Side-chain changes in a minibinder against a colicin immunity protein

The target, a colicin immunity protein from Pseudomonadota: MEIKQKNNLVDRSLVYGNENDFYDLGGSIIMKLTPQAAMSVCKSAAKRGVLIWRIEGGIKHLPSTEFPCGAFEARLDCIWDGPNPPMSMQEAAIVNRQAYDFIKEESLNHNAFIITATEVNKNYNRS

The starting binder, 89 residues long: RRRRRRRISLESAKRSLKRLVFLFPAFLSSPKKDGTEESREKAEDLFEAIQERINSYFLEYYKENPSEEFKKFYFSIKRELRRDFRKFR

Backbone model:
Amino acid sequence: MEIKQKNNLVDRSLVYGNENDFYDLGGSIIMKLTPQAAMSVCKSAAKRGVLIWRIEGGIKHLPSTEFPCGAFEARLDCIWDGPNPPMSMQEAAIVNRQAYDFIKEESLNHNAFIITATEVNKNYNRS
Amino acid sequence: RRRRRRRISLESAKRSLKRLVFLFPAFLSSPKKDGTEESREKAEDLFEAIQERINSYFLEYYKENPSEEFKKFYFSIKRELRRDFRKFR
């Protein structure tokens, strides 16, 4: 892969294969990951103070006449929703392992995953 | 072995879309202190990504379960997302 196309933007047409891309580029919500990269993101998340909040899986299609950019087919039956922060890092590790296991199971039928992640201490208390 | 696709209830589909729209304001409220071009570009990418997912989920569900209730919900959710995005431009 050549040098990033833009300094701080995720290329939403790509499926990234490295967990460092997720953390370095801020991949939450927008970055498509290979199953192995997504599992690695979940595995290392708690020690980074990160909680996995949602996983959306699907099929990244190969480029073709019908799918010129290799469209991503997000699947409603491949969604995992986790609990809200705040929580301890120990609690987050347990939750993040559930996310890891979800990706492992769903990777049998899906080839790309989007992870939504937040800080374990984040307060979503909004009025 | 189950078929490759399980049926999804209307309530489950609505919950999935609603939670996705919740992501946008929840994840952008902190970066607004930044006010940088990078922060603005990130917000735009999030908006587009969330729209793409909402559209994809809507089409997937609606093709097999054409429902006026779900269609109205879909448009209301998109309206809410656009409103939230404008607060960050």

The binder began with two helices against the target's strands and adjoining loops. Helix 1 faced target W53, R54 and D81, while helix 2 ran past R12, I29, E56 and the A74 to I79 stretch. All structures and binding effects here came from prediction, and none was measured. Each variant was made from the template, the best design up to that point, and swaps always refer to the binder.

The R5L/R19K/Y57S/E60Q variant was predicted to bind about as well as the template. Binder K19 kept the salt bridge to target D81 but lost arginine's backbone hydrogen bonds. S57 retained only target L76 from tyrosine's broad footprint, and Q60 gave up the bridge to target R75. New hydrogen bonds from binder S56 to the target backbone may have compensated.

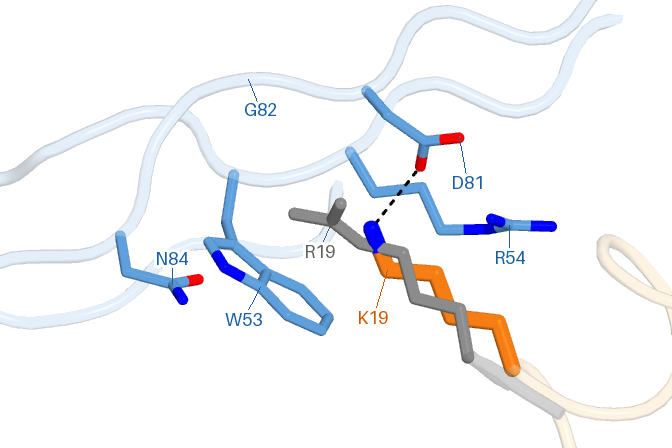
R19K near target W53, R54 and D81, with the old side chain gray, the new one orange and target residues blue. Throughout, dashed lines are the polar contacts of just the one model drawn; the text follows the consensus of the predictions, so the two can differ.

The F22Y/F27W/E38K/L46M variant showed essentially unchanged predicted binding. Binder Y22 left target W53, K38 lost the hydrogen bond to target N8, and W27 only grazed target I29, where phenylalanine had also reached T116 to T118. M46 still lay against I29. The lost contacts seemed dispensable in this combination.

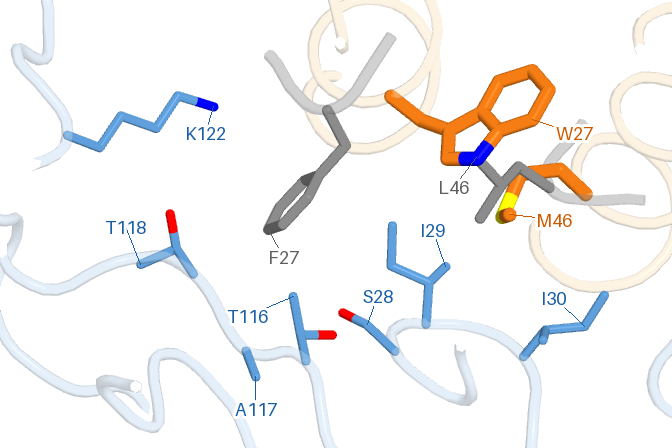
F27W and L46M near target I29, I30 and T116 to T118.

Between the template and I50L, the prediction favored neither. Leucine made less contact with target I29 than isoleucine had, so close packing from this position appeared to matter little.

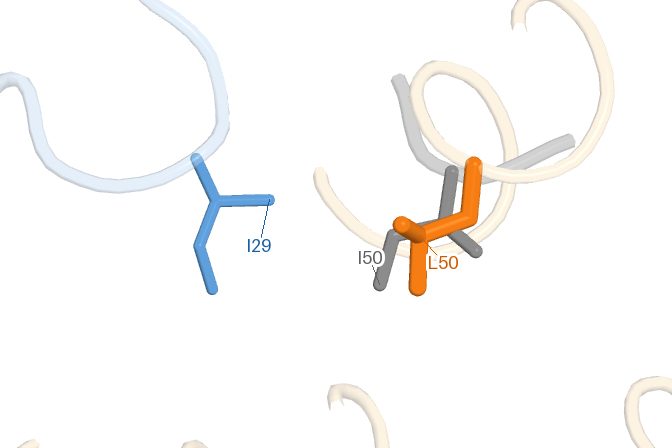
I50L beside target I29.

As a variant of the template, R19H/L20F/F27Y/Y57K was a far weaker predicted binder. Binder H19, shorter and mostly uncharged, lost target D81 and W53. Y27 had no lasting contact, and F20 stayed marginal. K57 paired with target E56 but covered much less surface than tyrosine. Since serine had been tolerated at 57, I suspected position 19, though no swap was isolated.

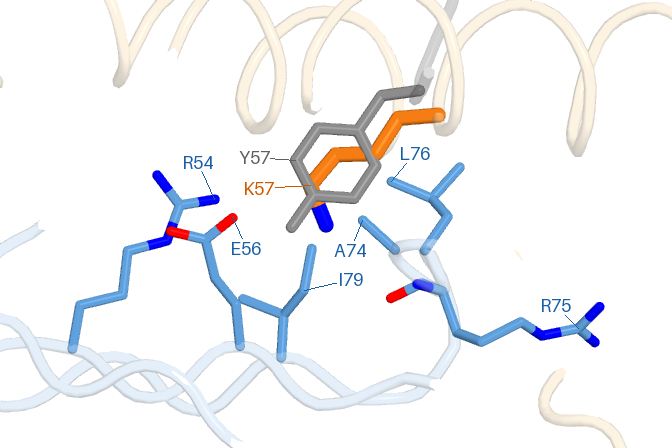
Y57K among target E56, A74, L76 and I79.

The computed verdict on S30D/E38L/K42Q was neutral for binding. Binder D30 gained a salt bridge to target K122 and Q42 settled against target L9, while L38 could not keep the hydrogen bond to target N8. These peripheral changes may have cancelled out.

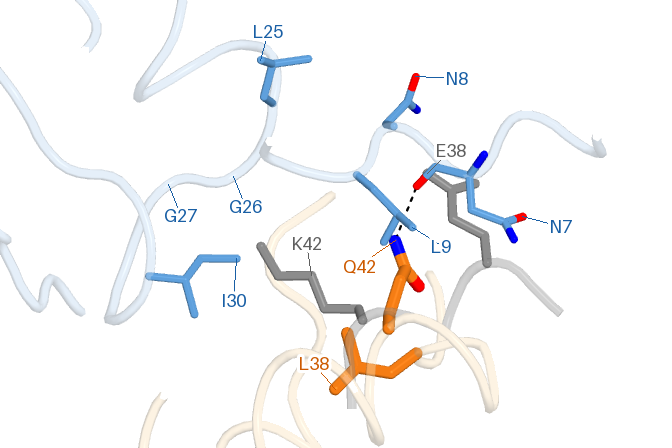
K42Q and E38L near target N8, L9 and G26.

The R5G/A13E/R19K variant engaged the target far less strongly than the template in the model. The pose shifted, and none of the new residues held a steady contact. Lysine at 19 had been tolerated earlier, which pointed toward the flexible G5 or toward E13, a charge placed where alanine had brushed the target's hydrophobic L76.

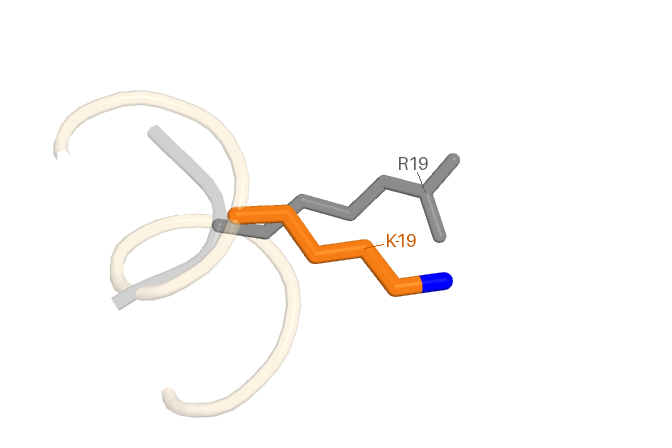
R19K, with the old binder laid onto the new pose and no target residue near enough to draw.

The I8V/S16R/E41K variant was expected to bind far worse, and the model could not place it reliably. Binder S16 had hydrogen-bonded to target R54, so arginine there would plausibly bring crowding and charge repulsion. Without a trustworthy pose, that remained an inference.

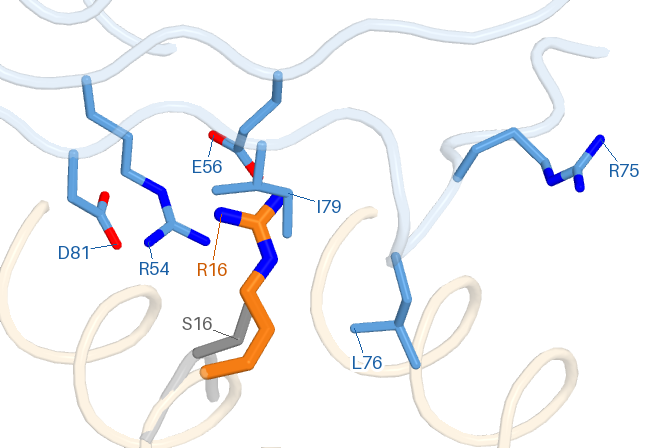
S16R near target R54, I79 and D81, with the variant laid onto the earlier design's pose.

The E41D/R53D/Y61L variant showed far poorer predicted binding, with no dependable docking geometry. Binder R53 had bridged to target E56, hydrogen-bonded to the I29 backbone and rested on I114. A short aspartate would probably forfeit these and repel E56, although losing the Y61 ring from target L76 could also have contributed.

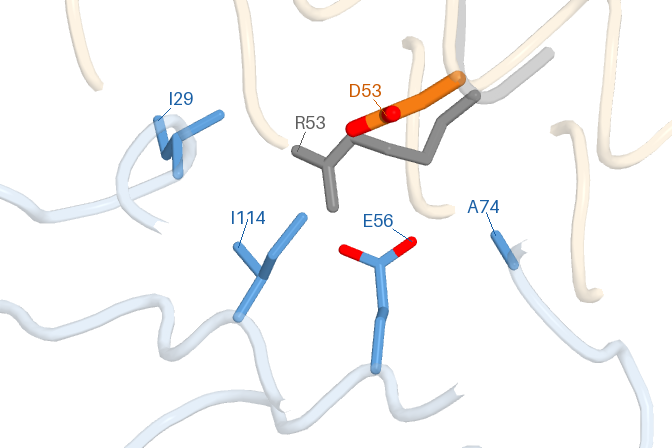
R53D near target I29, E56 and I114, with the variant laid onto the earlier design's pose.

Of the template and E38M/E41K/A49V, neither was the better predicted binder. Binder V49 added contact with target R12 to that with I30, while I50 slipped off target I29. M38 and K41 contributed little. The tolerance of E41K here made it a less likely cause of the earlier loss of pose.

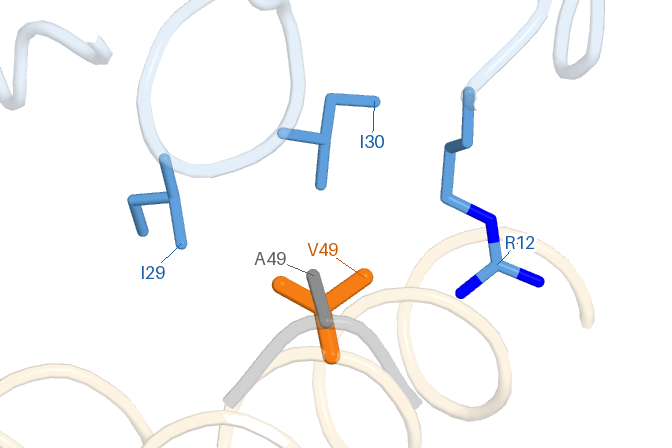
A49V near target R12, I29 and I30.

R5Y was modelled as an equally effective binder. It removed a positive charge near target R75, but tyrosine found no steady partner, suggesting that this repulsion had cost little.

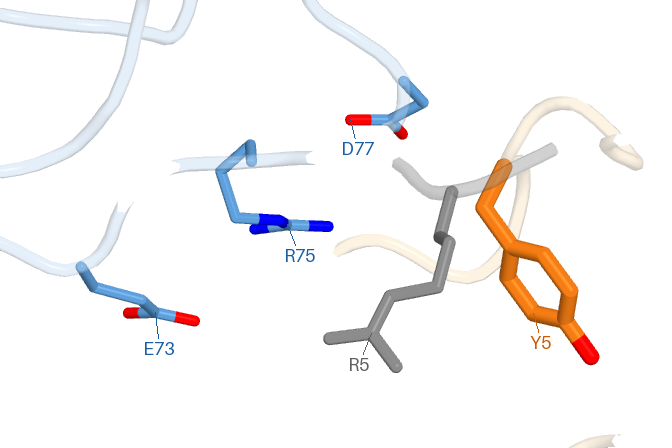
R5Y near target E73, R75 and D77.

The computed verdict on R4K/D45E/A49D/E60Q was stabilizing, and it became the template. Binder E45 and D49 both formed salt bridges with target R12, replacing the one from binder E52, and K4 paired with target E105. Q60 traded its bridge to target R75 for an added backbone hydrogen bond to A74 and removed a negative charge near D77. The acids around R12 were an attractive explanation, but the swaps shared the credit.

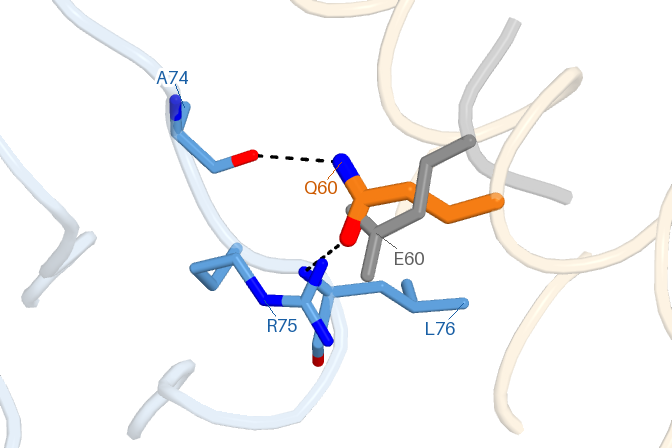
E60Q beside target A74, R75 and L76.

The I8W/S16Y/R19Y/K42T variant was predicted to engage the target far less strongly than this template. Binder W8 and Y16 both reached target I79, but the pose moved and Y16 lacked serine's hydrogen bonds to target R54. Y19 lost the D81 bridge and backbone hydrogen bonds, and T42 left target N8. Extra aromatic packing apparently could not replace the polar anchoring.

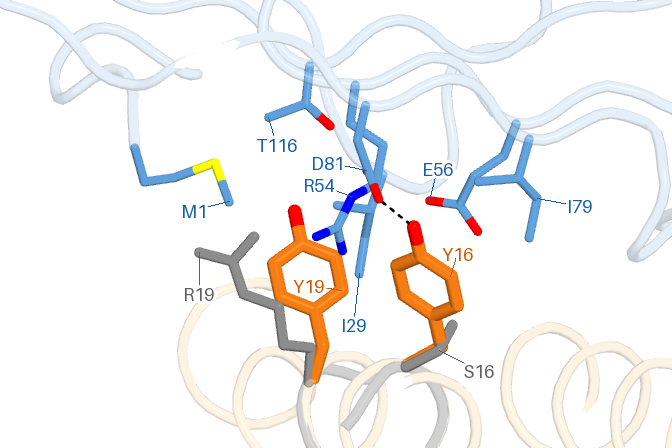
R19Y and S16Y near target R54, I79 and D81, with the old binder laid onto the new pose.

The R2S/R19K/P25E variant bound better in the prediction and was carried forward. Binder K19 kept both the bridge to target D81 and the hydrogen bonds to the W53 and G82 backbone. S2 and E25 held no steady contacts, and position 25 lost its backbone hydrogen bond to target R126. The pose shifted, bringing binder L23 onto target R54 and A26 onto W53. Removing proline may have let helix 1 reseat; given its mixed history, lysine could not be credited alone.

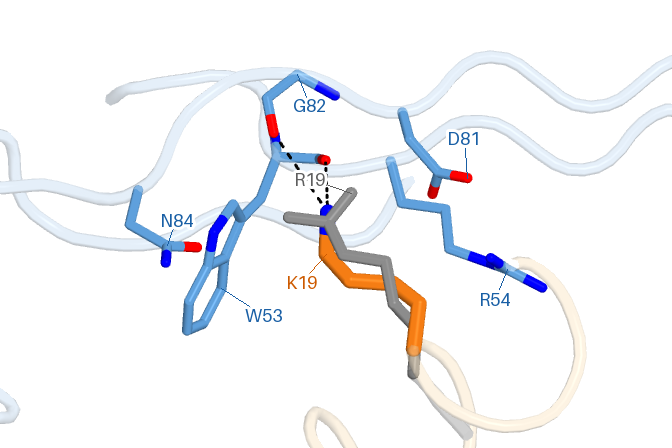
R19K near target W53, R54, D81 and G82.

The F27H variant showed poorer predicted binding. Histidine actually lay against target I29 more than phenylalanine did in this template, so the contacts did not explain the result. A polar ring may simply have suited that hydrophobic neighbor less well.

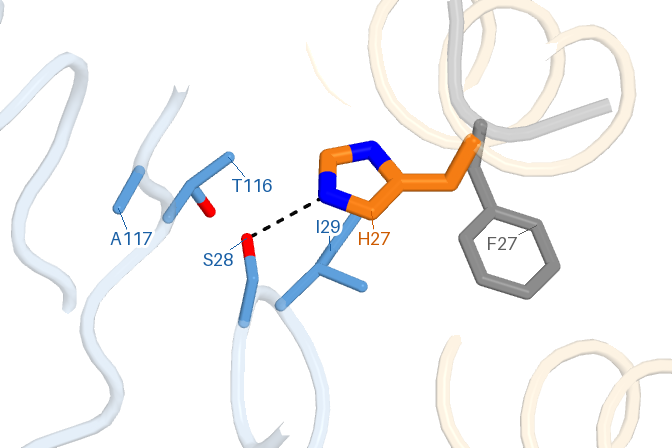
F27H near target I29 and T116.

Of the template and S16I, the better predicted binder was the variant, which became the new template. Binder I16 kept the backbone hydrogen bond to target R54 and added packing against L76 and I79, while binder F22 picked up target Y124. This single swap suggested that a compact hydrophobic side chain fitted a patch that serine had left uncovered.

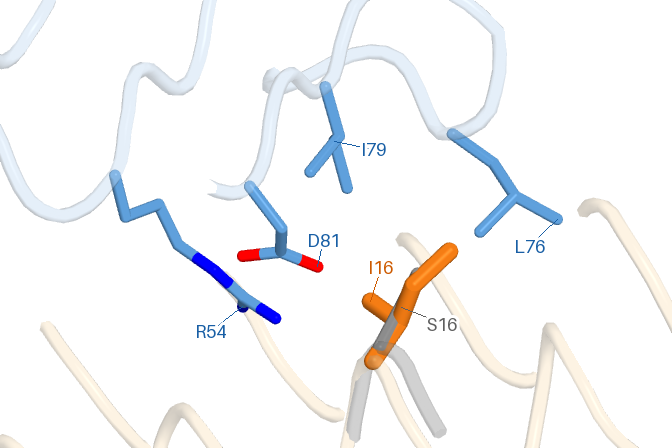
S16I among target R54, L76, I79 and D81.

As a variant of that template, I8V/I16H/K19R/F85Y was a weaker predicted binder. Binder V8 and H16 still touched target L76, H16 added a hydrogen bond to target D81, R19 kept its bridge there, and Y85 stayed clear. However, binder L23, A26 and S56 lost their contacts with target R54, W53 and A74, respectively. Those losses, or histidine's polarity against L76 and I79, may have outweighed the gains.

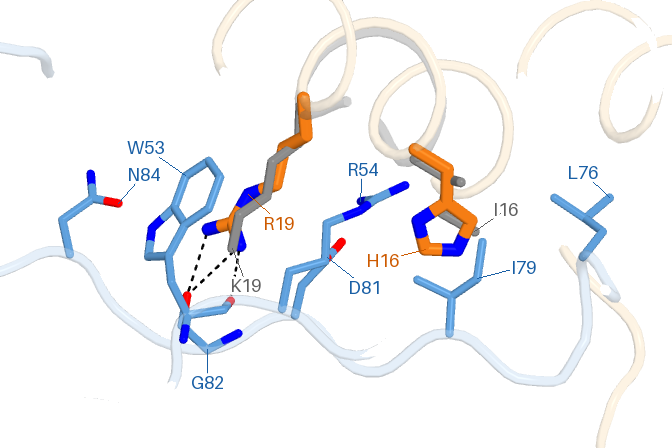
K19R and I16H near target W53, R54, I79 and D81.

The best design overall carried R2S/R4K/S16I/R19K/P25E/D45E/A49D/E60Q. It was predicted to bind far better than the start, with a confidently modelled interface.

Its sequence: RSRKRRRISLESAKRILKKLVFLFEAFLSSPKKDGTEESREKAEELFEDIQERINSYFLQYYKENPSEEFKKFYFSIKRELRRDFRKFR

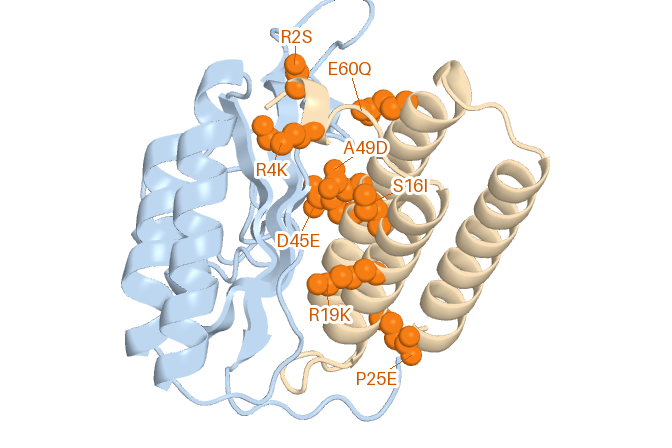
The final complex, with the target pale blue, the binder pale orange and side chains that differ from the start as orange spheres.

On helix 1, the predictions favored isoleucine at binder position 16, covering target L76 and I79, and lysine or arginine at 19, reaching target D81 and the nearby backbone. Binder F22, L23 and A26 covered target W53, and phenylalanine was preferred over histidine at 27, beside target I29.

On helix 2, they favored acids at binder 45 and 49, which joined E48 and E52 around target R12, and retention of arginine at 53, opposite target E56. Binder Q60 hydrogen-bonded to the target's A74 and L76 backbone. Binder Y57 and Y61 covered L76, although a variant with serine at 57 held its own. Binder positions 5, 38 and 50 tolerated change without evident gain.

The choices to avoid, with the caveat that each came alongside other swaps, were arginine or an aromatic ring at binder 16, a ring in place of the positive charge at 19, and an acid at 13 or 53. Overall, the predictions favored complementary charges at target R12, E56 and D81, with well-fitted hydrophobic packing between them.